The target is a DUF1643 domain-containing protein from the PVC group.

Target sequence: MFNECIFSPDRKYRYVLKHRWDDLMPEKACMWIGLNPSTADEQQLDPTLRRIKGFCVSHEFNCFHMLNIFAFRATDPKVMKLEDDPTGPENDRWLKEISDNCPLVVACWGTHGRHVGRSDAVIKLFSDHGKTLHCLGQTKEGYPVHPLYIPADAALKIL

Starting minibinder sequence: MKKPFEDFQKMLEDLSPEEREQFIKTFNQQMSFEFADDPEKSAEFEKEFKIFLKEDEEYLKSQ

This is the structural model for those sequences.
Amino acid sequence: MFNECIFSPDRKYRYVLKHRWDDLMPEKACMWIGLNPSTADEQQLDPTLRRIKGFCVSHEFNCFHMLNIFAFRATDPKVMKLEDDPTGPENDRWLKEISDNCPLVVACWGTHGRHVGRSDAVIKLFSDHGKTLHCLGQTKEGYPVHPLYIPADAALKIL
Amino acid sequence: MKKPFEDFQKMLEDLSPEEREQFIKTFNQQMSFEFADDPEKSAEFEKEFKIFLKEDEEYLKSQ
Repeated sequence: MFNECIFSPDRKYRYVLKHRWDDLMPEKACMWIGLNPSTADEQQLDPTLRRIKGFCVSHEFNCFHMLNIFAFRATDPKVMKLEDDPTGPENDRWLKEISDNCPLVVACWGTHGRHVGRSDAVIKLFSDHGKTLHCLGQTKEGYPVHPLYIPADAALKIL
Repeated sequence: MKKPFEDFQKMLEDLSPEEREQFIKTFNQQMSFEFADDPEKSAEFEKEFKIFLKEDEEYLKSQ
């Protein structure tokens, strides 16, 4: 199990978590964008990341990059919502940069992505960057669904 | 694709009993947060989660 993380210098933000589970084949990575870091560290996948891995395996990827629309590290997302800058100063740069290296980018941040208009801002960011976002579905309000309570055989859609 | 919990045992099969318990607890916390503002979805999840918990107890007893 291979995890690599990119943190801000003060470690308040986690911009990227890379997980690769197969070093026998050339790297084929997909990118996933959630709400905020779940404090999953290099040593153990939480339920969300484990579900994401399952989707990646079913599409023949051997690596994922987990990013978030808010990079502020908080176990409780309510704490993140109180932060002055929950996004993080480098987060938009990392979102664009990682997407350039991944043929598939999946949005999965859920309804709480409405906070401070961040969902719309990220969608515009990728539209301006010329990169298509996929999702596993949308909530009633149109937000890309959280992957954890979605069947393993759910189809990817363009967001 | 109407059965989110159907393949959940497969996802958990390589975990120790202690790891399964922590995983299930974290899963409940994450989805309860996601659905907090949607009462219909919360109720649906709660029903399915209770059924899953019963099935997981039966699975562990059969080990």

All structures and outcomes here are computed predictions, not lab measurements.

## Mutant 1: K41L

The starting design is the first template, the best design so far on which changes are made. Its K41, in helix 3, has no stable contact with the target. K41L gives no predicted change in affinity, and the template stays. Leucine also finds no steady partner, which may explain the tie.

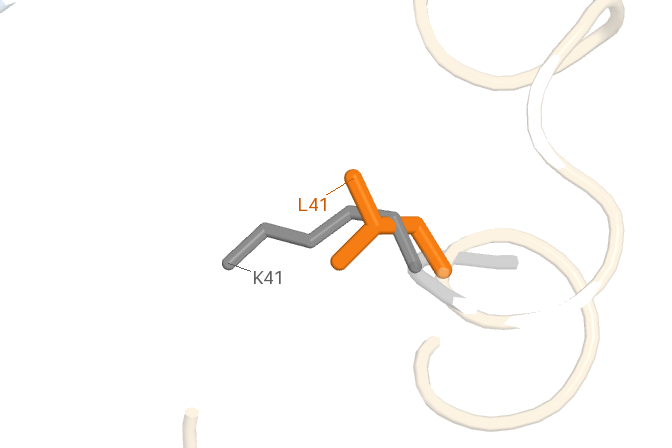
Binder change K41L, with the old side chain gray, the new one orange and no target residue (blue in other close-ups) near enough to draw. Each close-up shows one of several predicted models, with close polar atoms joined by dashes; only those that persist from model to model count as bonds in the text.

## Mutant 2: K3H/D7S/L15K

In binder helix 1, K3 grazes target P151, and D7 rests on target A152 and hydrogen-bonds to its backbone. Binder loop residue L15 lies against target R50. The modelled complex is likely about as tight as the template's, so the changes are dropped. H3 brushes target Y149, S7 meets target A152 without the hydrogen bond, and K15 still touches target R50 despite their like charges.

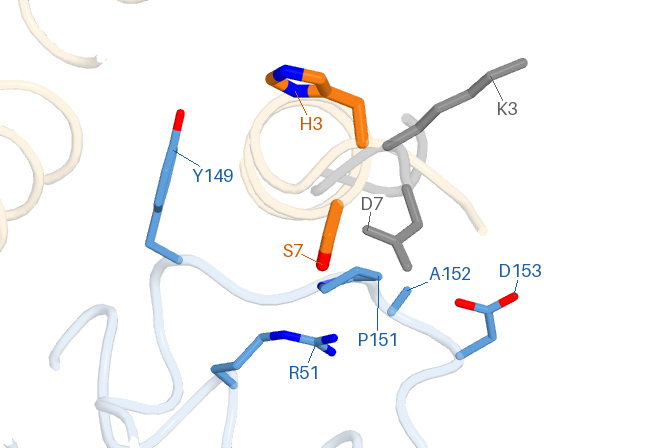
Binder changes D7S and K3H near target Y149, P151 and A152.

## Mutant 3: M11L/D37P/E44D

M11 in binder helix 1 contacts target R50 and R51, with a backbone hydrogen bond to the former. Binder loop residue D37 forms a salt bridge with target R114, and E44 in helix 3 skims target Y149. These changes weaken predicted affinity and are discarded. The mutant cannot be placed reliably on the target. The missing salt bridge may contribute, but the three effects are not separable.

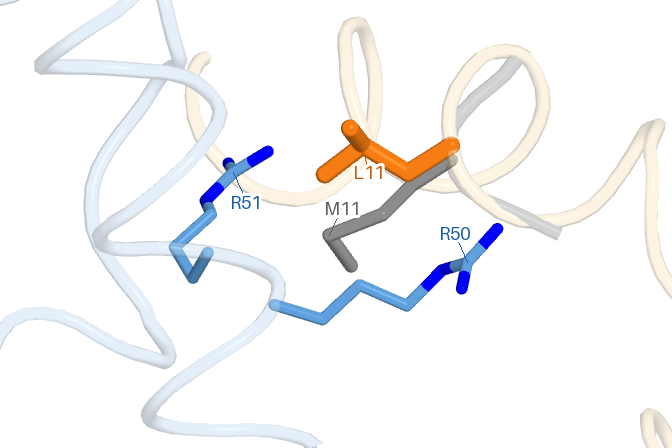
Binder change M11L, laid onto the template's pose, beside target R50 and R51.

## Mutant 4: F5M/F33K/E34N

F5 in binder helix 1 touches target Y149. In helix 2, F33 sits against target L35, P77 and H112, with a backbone hydrogen bond to the last, while E34 meets target G110 and H146 and bonds to the backbone of target T111. Compared with the template, the mutant is predicted to reduce affinity and is set aside. Its position is uncertain. Lysine may be a poor substitute for a ring among largely nonpolar neighbors.

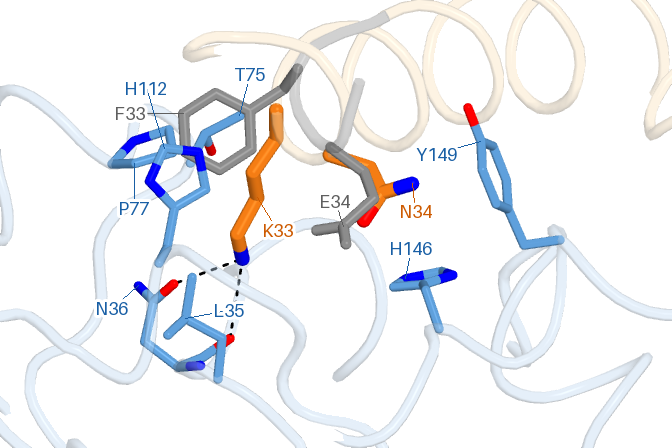
Binder changes F33K and E34N near target L35, P77, H112 and H146.

## Mutant 5: D37A

Binder D37, the loop partner of target R114, now changes alone. This mutant is expected to bind worse, so D37 stays. No dependable binding mode emerges. Alanine cannot pair with arginine, which suggests that the salt bridge helps hold the loop on the target.

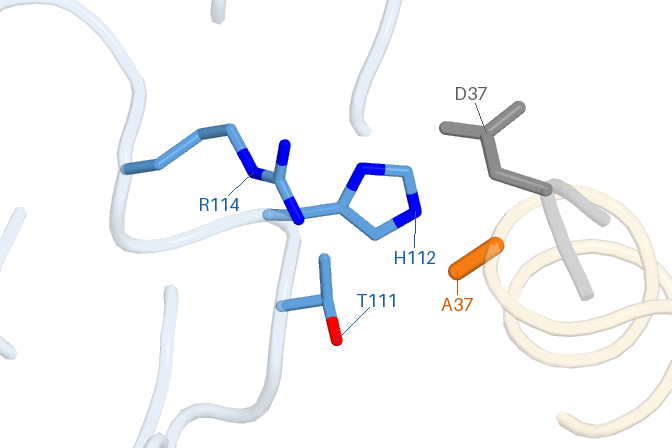
Binder change D37A beside target T111, H112 and R114.

## Mutant 6: Q30N

Q30 in binder helix 2 hydrogen-bonds to target D46 and T48 and leans on target L148. Q30N shows a computed loss in affinity and is not kept. Its placement is unresolved. Asparagine is one carbon shorter and may bury its polar amide without reaching a partner.

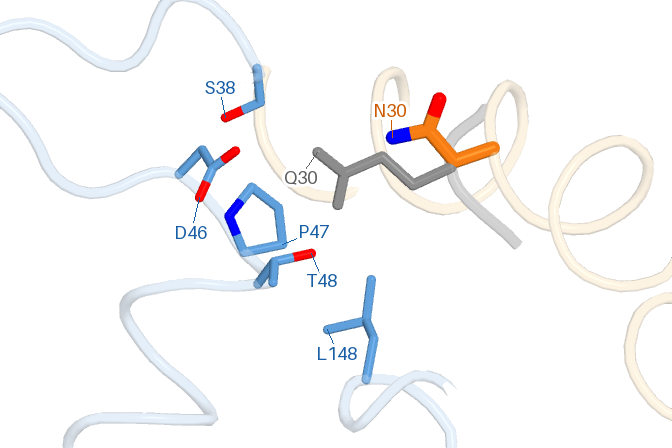
Binder change Q30N, overlaid on the template's pose, with target D46, T48 and L148.

## Mutant 7: M31Q/F33R/E34K

Along binder helix 2, M31 contacts target H146, L148 and Y149, F33 covers target L35, P77 and H112, and E34 meets target G110, T111 and H146. The modelled complex is likely much looser, and the template stands. The contacts cannot be assigned with confidence. Two hydrophobic side chains are gone, and the added positive charge may suit the area near target R114 poorly.

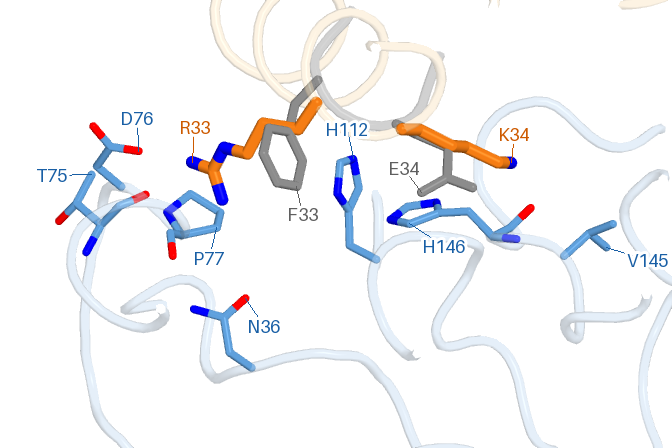
Binder changes E34K and F33R, placed on the template's pose, near target P77, H112 and H146.

## Mutant 8: F5L/E13M/F23N

In binder helix 1, F5 touches target Y149 and E13 has no lasting contact. F23 in helix 2 lies against target P47 and R50. The combination improves predicted affinity and becomes the template.

N23 keeps the contact with target P47 and hydrogen-bonds to target R50, while L5 and M13 have no steady partners. Binder K3, P4 and F8 gain contacts with target P151, I150 and P47, respectively. An amide able to accept a bond from arginine may help, as may a resettled helix 1, but no single change can be credited.

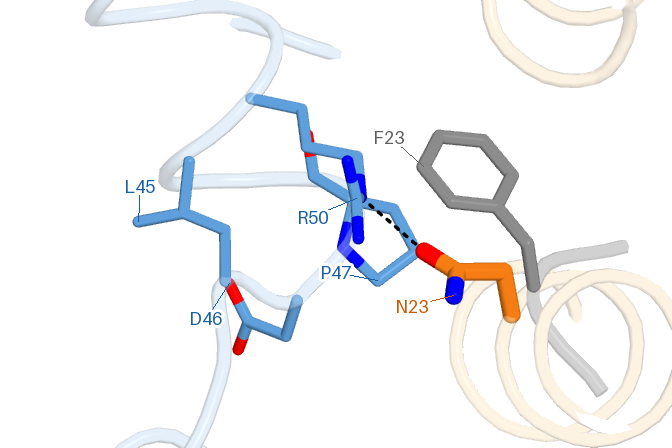
Binder change F23N beside target P47 and R50.

## Mutant 9: F27V/E34R/F35V

In binder helix 2, F27 spans target P47 and L148, E34 touches target H146, and F35 rests on target Y149. The mutant shows a large predicted loss in affinity and is dropped. It has no well-defined position. The small valines probably leave gaps where the rings were, and the charge reversal may add to the cost.

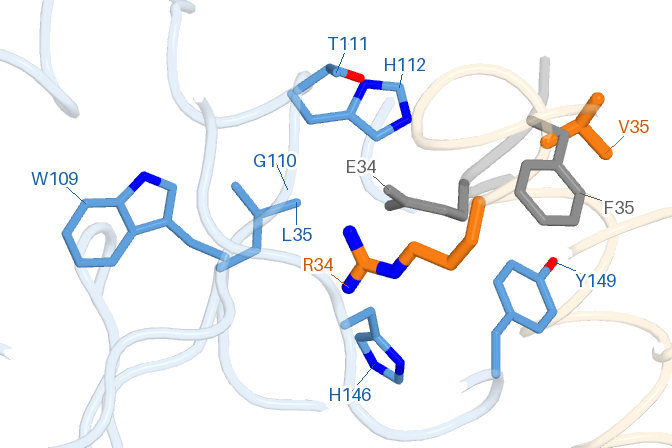
Binder changes E34R and F35V near target T111, H146 and Y149.

## Mutant 10: M31L

M31 in binder helix 2 lies against target L148 and Y149. The modelled complex bearing M31L is likely tighter, and this mutant becomes the template. L31 touches only target L148, but binder E34 gains contact with target G110 and a backbone hydrogen bond to target T111, and binder P4 reaches target P151. Leucine, hydrophobic but less flexible than methionine, may seat the helix better.

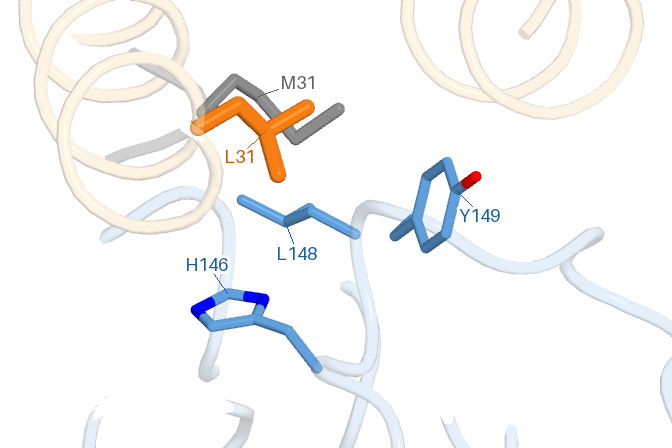
Binder change M31L beside target H146, L148 and Y149.

## Mutant 11: P4L/L15E/F33E

P4 in binder helix 1 nestles against target Y149, I150 and P151. Binder L15 touches target R50, and binder F33 covers target L35, P77 and H112. These changes greatly weaken predicted affinity and are rejected. No reliable arrangement is found. Burying glutamate in place of the ring is a plausible cause, though losing the compact proline could also matter.

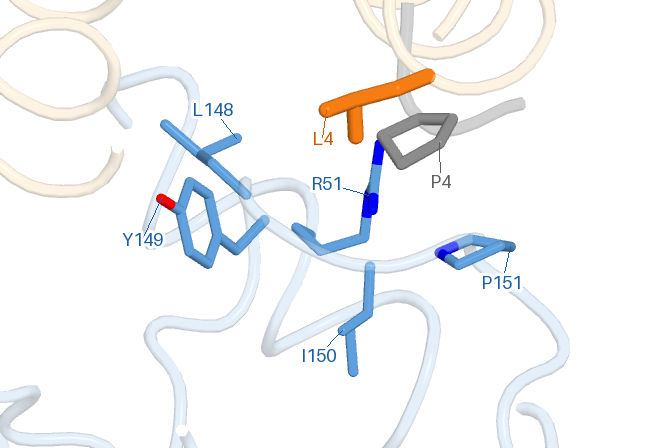
Binder change P4L near target Y149, I150 and P151.

## Mutant 12: N23E

N23 in binder helix 2 touches target P47 and hydrogen-bonds to target R50. N23E is predicted to preserve affinity, and the template keeps N23. E23 contacts both residues and forms a salt bridge with target R50, while binder L15 loses its contact there. The gains and losses may cancel.

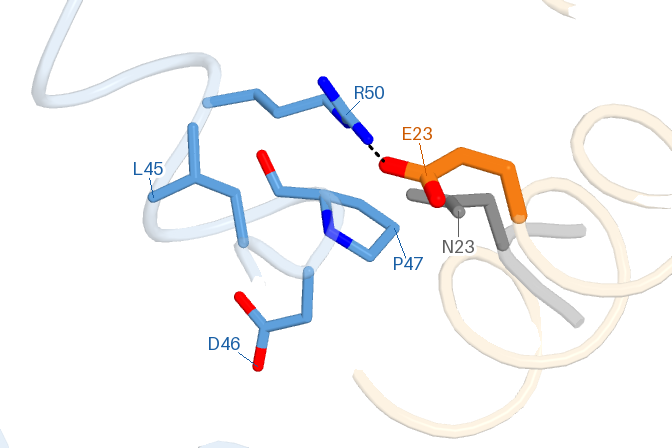
Binder change N23E beside target P47 and R50.

## Mutant 13: D7N

D7 in binder helix 1 rests on target A152 and bonds to its backbone. The D7N mutant is expected to bind worse and is not kept. N7 retains both interactions, so its contacts do not explain the result. The lost charge is not a clear answer either, since serine is tolerated here in mutant 2.

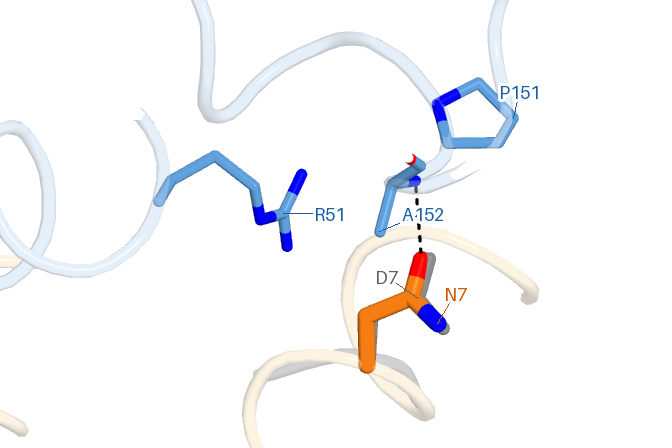
Binder change D7N near target R51, P151 and A152.

## Mutant 14: F27W

F27 in binder helix 2 bridges target P47 and L148. F27W gives a large computed loss in affinity, so F27 stays. Tryptophan touches the same pair, while binder E34 loses a hydrogen bond to target T111. The bulkier ring may disturb the helix's fit, though the contacts hardly account for so large a drop.

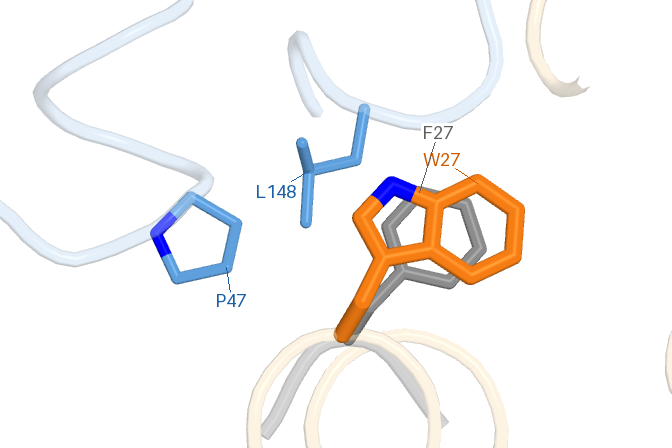
Binder change F27W with target P47 and L148.

## Mutant 15: E19Y/F27I/K41N

In binder helix 2, E19 grazes target Q44 and R50, and F27 spans target P47 and L148. In this template, binder K41 touches and hydrogen-bonds to target Y149. The modelled complex is likely far looser, and the changes are dropped.

Y19 meets target Q44, but I27 misses target L148, N41 leaves target Y149, and binder N23 loses its bond to target R50. Poor filling at position 27 would fit the result with valine, although neither change is tested alone.

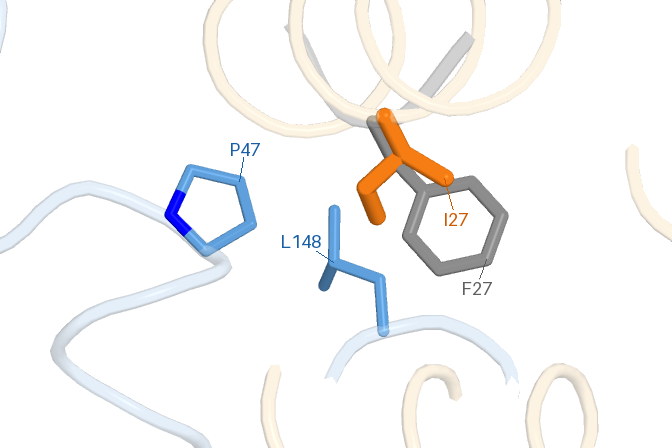
Binder change F27I with target P47 and L148.

## Mutant 16: Q30L

Binder Q30 still hydrogen-bonds to target D46 and T48 and contacts target L148. Q30L is predicted to preserve affinity, leaving the template unchanged. L30 only brushes target T48, H146 and L148, so the hydrogen bonds appear dispensable. The earlier Q30N loss may instead reflect an unpaired amide or asparagine's weaker tendency to form helices.

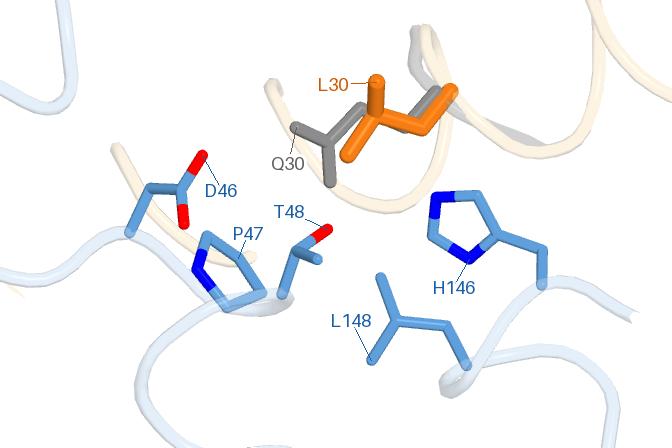
Binder change Q30L near target D46, T48, H146 and L148.

## Mutant 17: F35M

F35 in binder helix 2 rests on target Y149. The F35M mutant is expected to bind about the same and is not carried forward. Methionine keeps the contact, suggesting that a long nonpolar chain can replace the ring. Binder E34 again loses a hydrogen bond to target T111, here without evident cost.

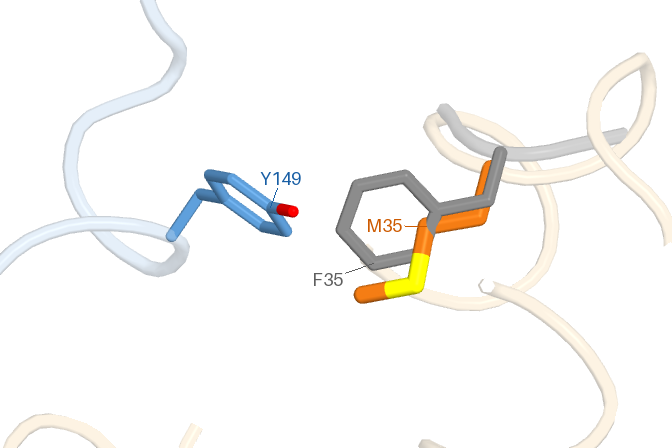
Binder change F35M beside target Y149.

## Mutant 18: E19F

E19 in binder helix 2 makes only glancing contact with target Q44 and R50. E19F shows a predicted loss in affinity and is discarded. F19 settles against target Q44, and binder E34 loses the same bond as in mutant 17. An acid may suit this polar edge near target R50 better than a ring, which would also fit E19Y in mutant 15.

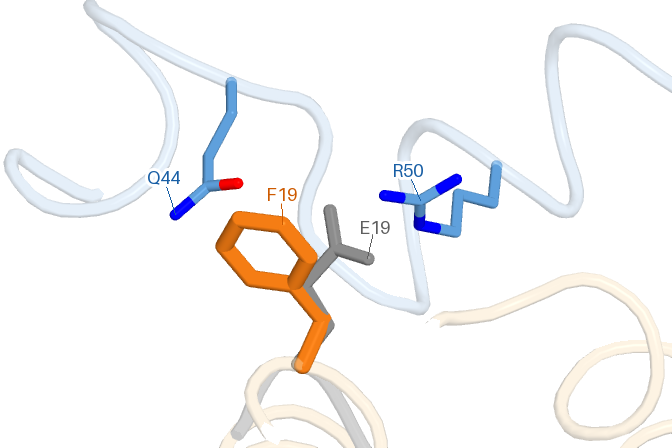
Binder change E19F near target Q44 and R50.

## Final design

The best design carries F5L/E13M/F23N/M31L. Its interface is modelled with confidence, and it is predicted to bind far better than the starting design.

Final sequence: MKKPLEDFQKMLMDLSPEEREQNIKTFNQQLSFEFADDPEKSAEFEKEFKIFLKEDEEYLKSQ

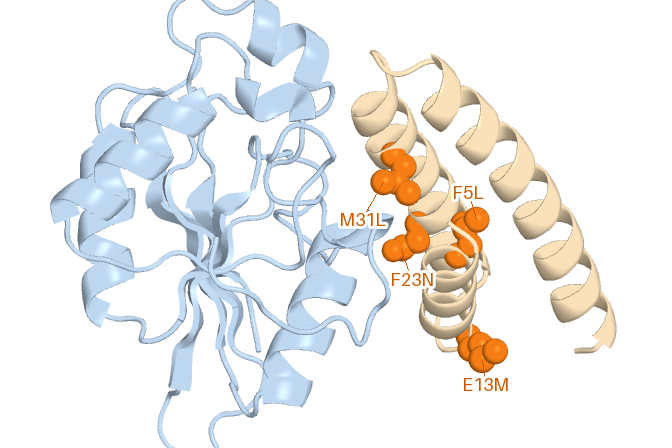
The final complex, with the target pale blue, the binder pale orange and side chains that differ from the start as orange spheres.

## What the target wants

The predictions favor a hydrophobic face on binder helix 2: phenylalanine at 27 against target P47 and L148, leucine at 31 on target L148, and phenylalanine or methionine at 35 on target Y149. Binder F33 on target L35, P77 and H112, binder E34 by target T111 and H146, and binder P4 on target Y149 to P151 also look worth keeping, though they are only changed in combinations.

At the binder's polar positions, the predictions favor aspartate at 37 for target R114, asparagine or glutamate at 23 for target R50, and aspartate over asparagine at 7. Position 30 accepts glutamine or leucine.

They disfavor asparagine at binder position 30, removal of the acid at 37, an aromatic ring at 19 and tryptophan at 27. Combined changes also argue against smaller branched side chains at 27, any charge at 33 and positive charge at 34.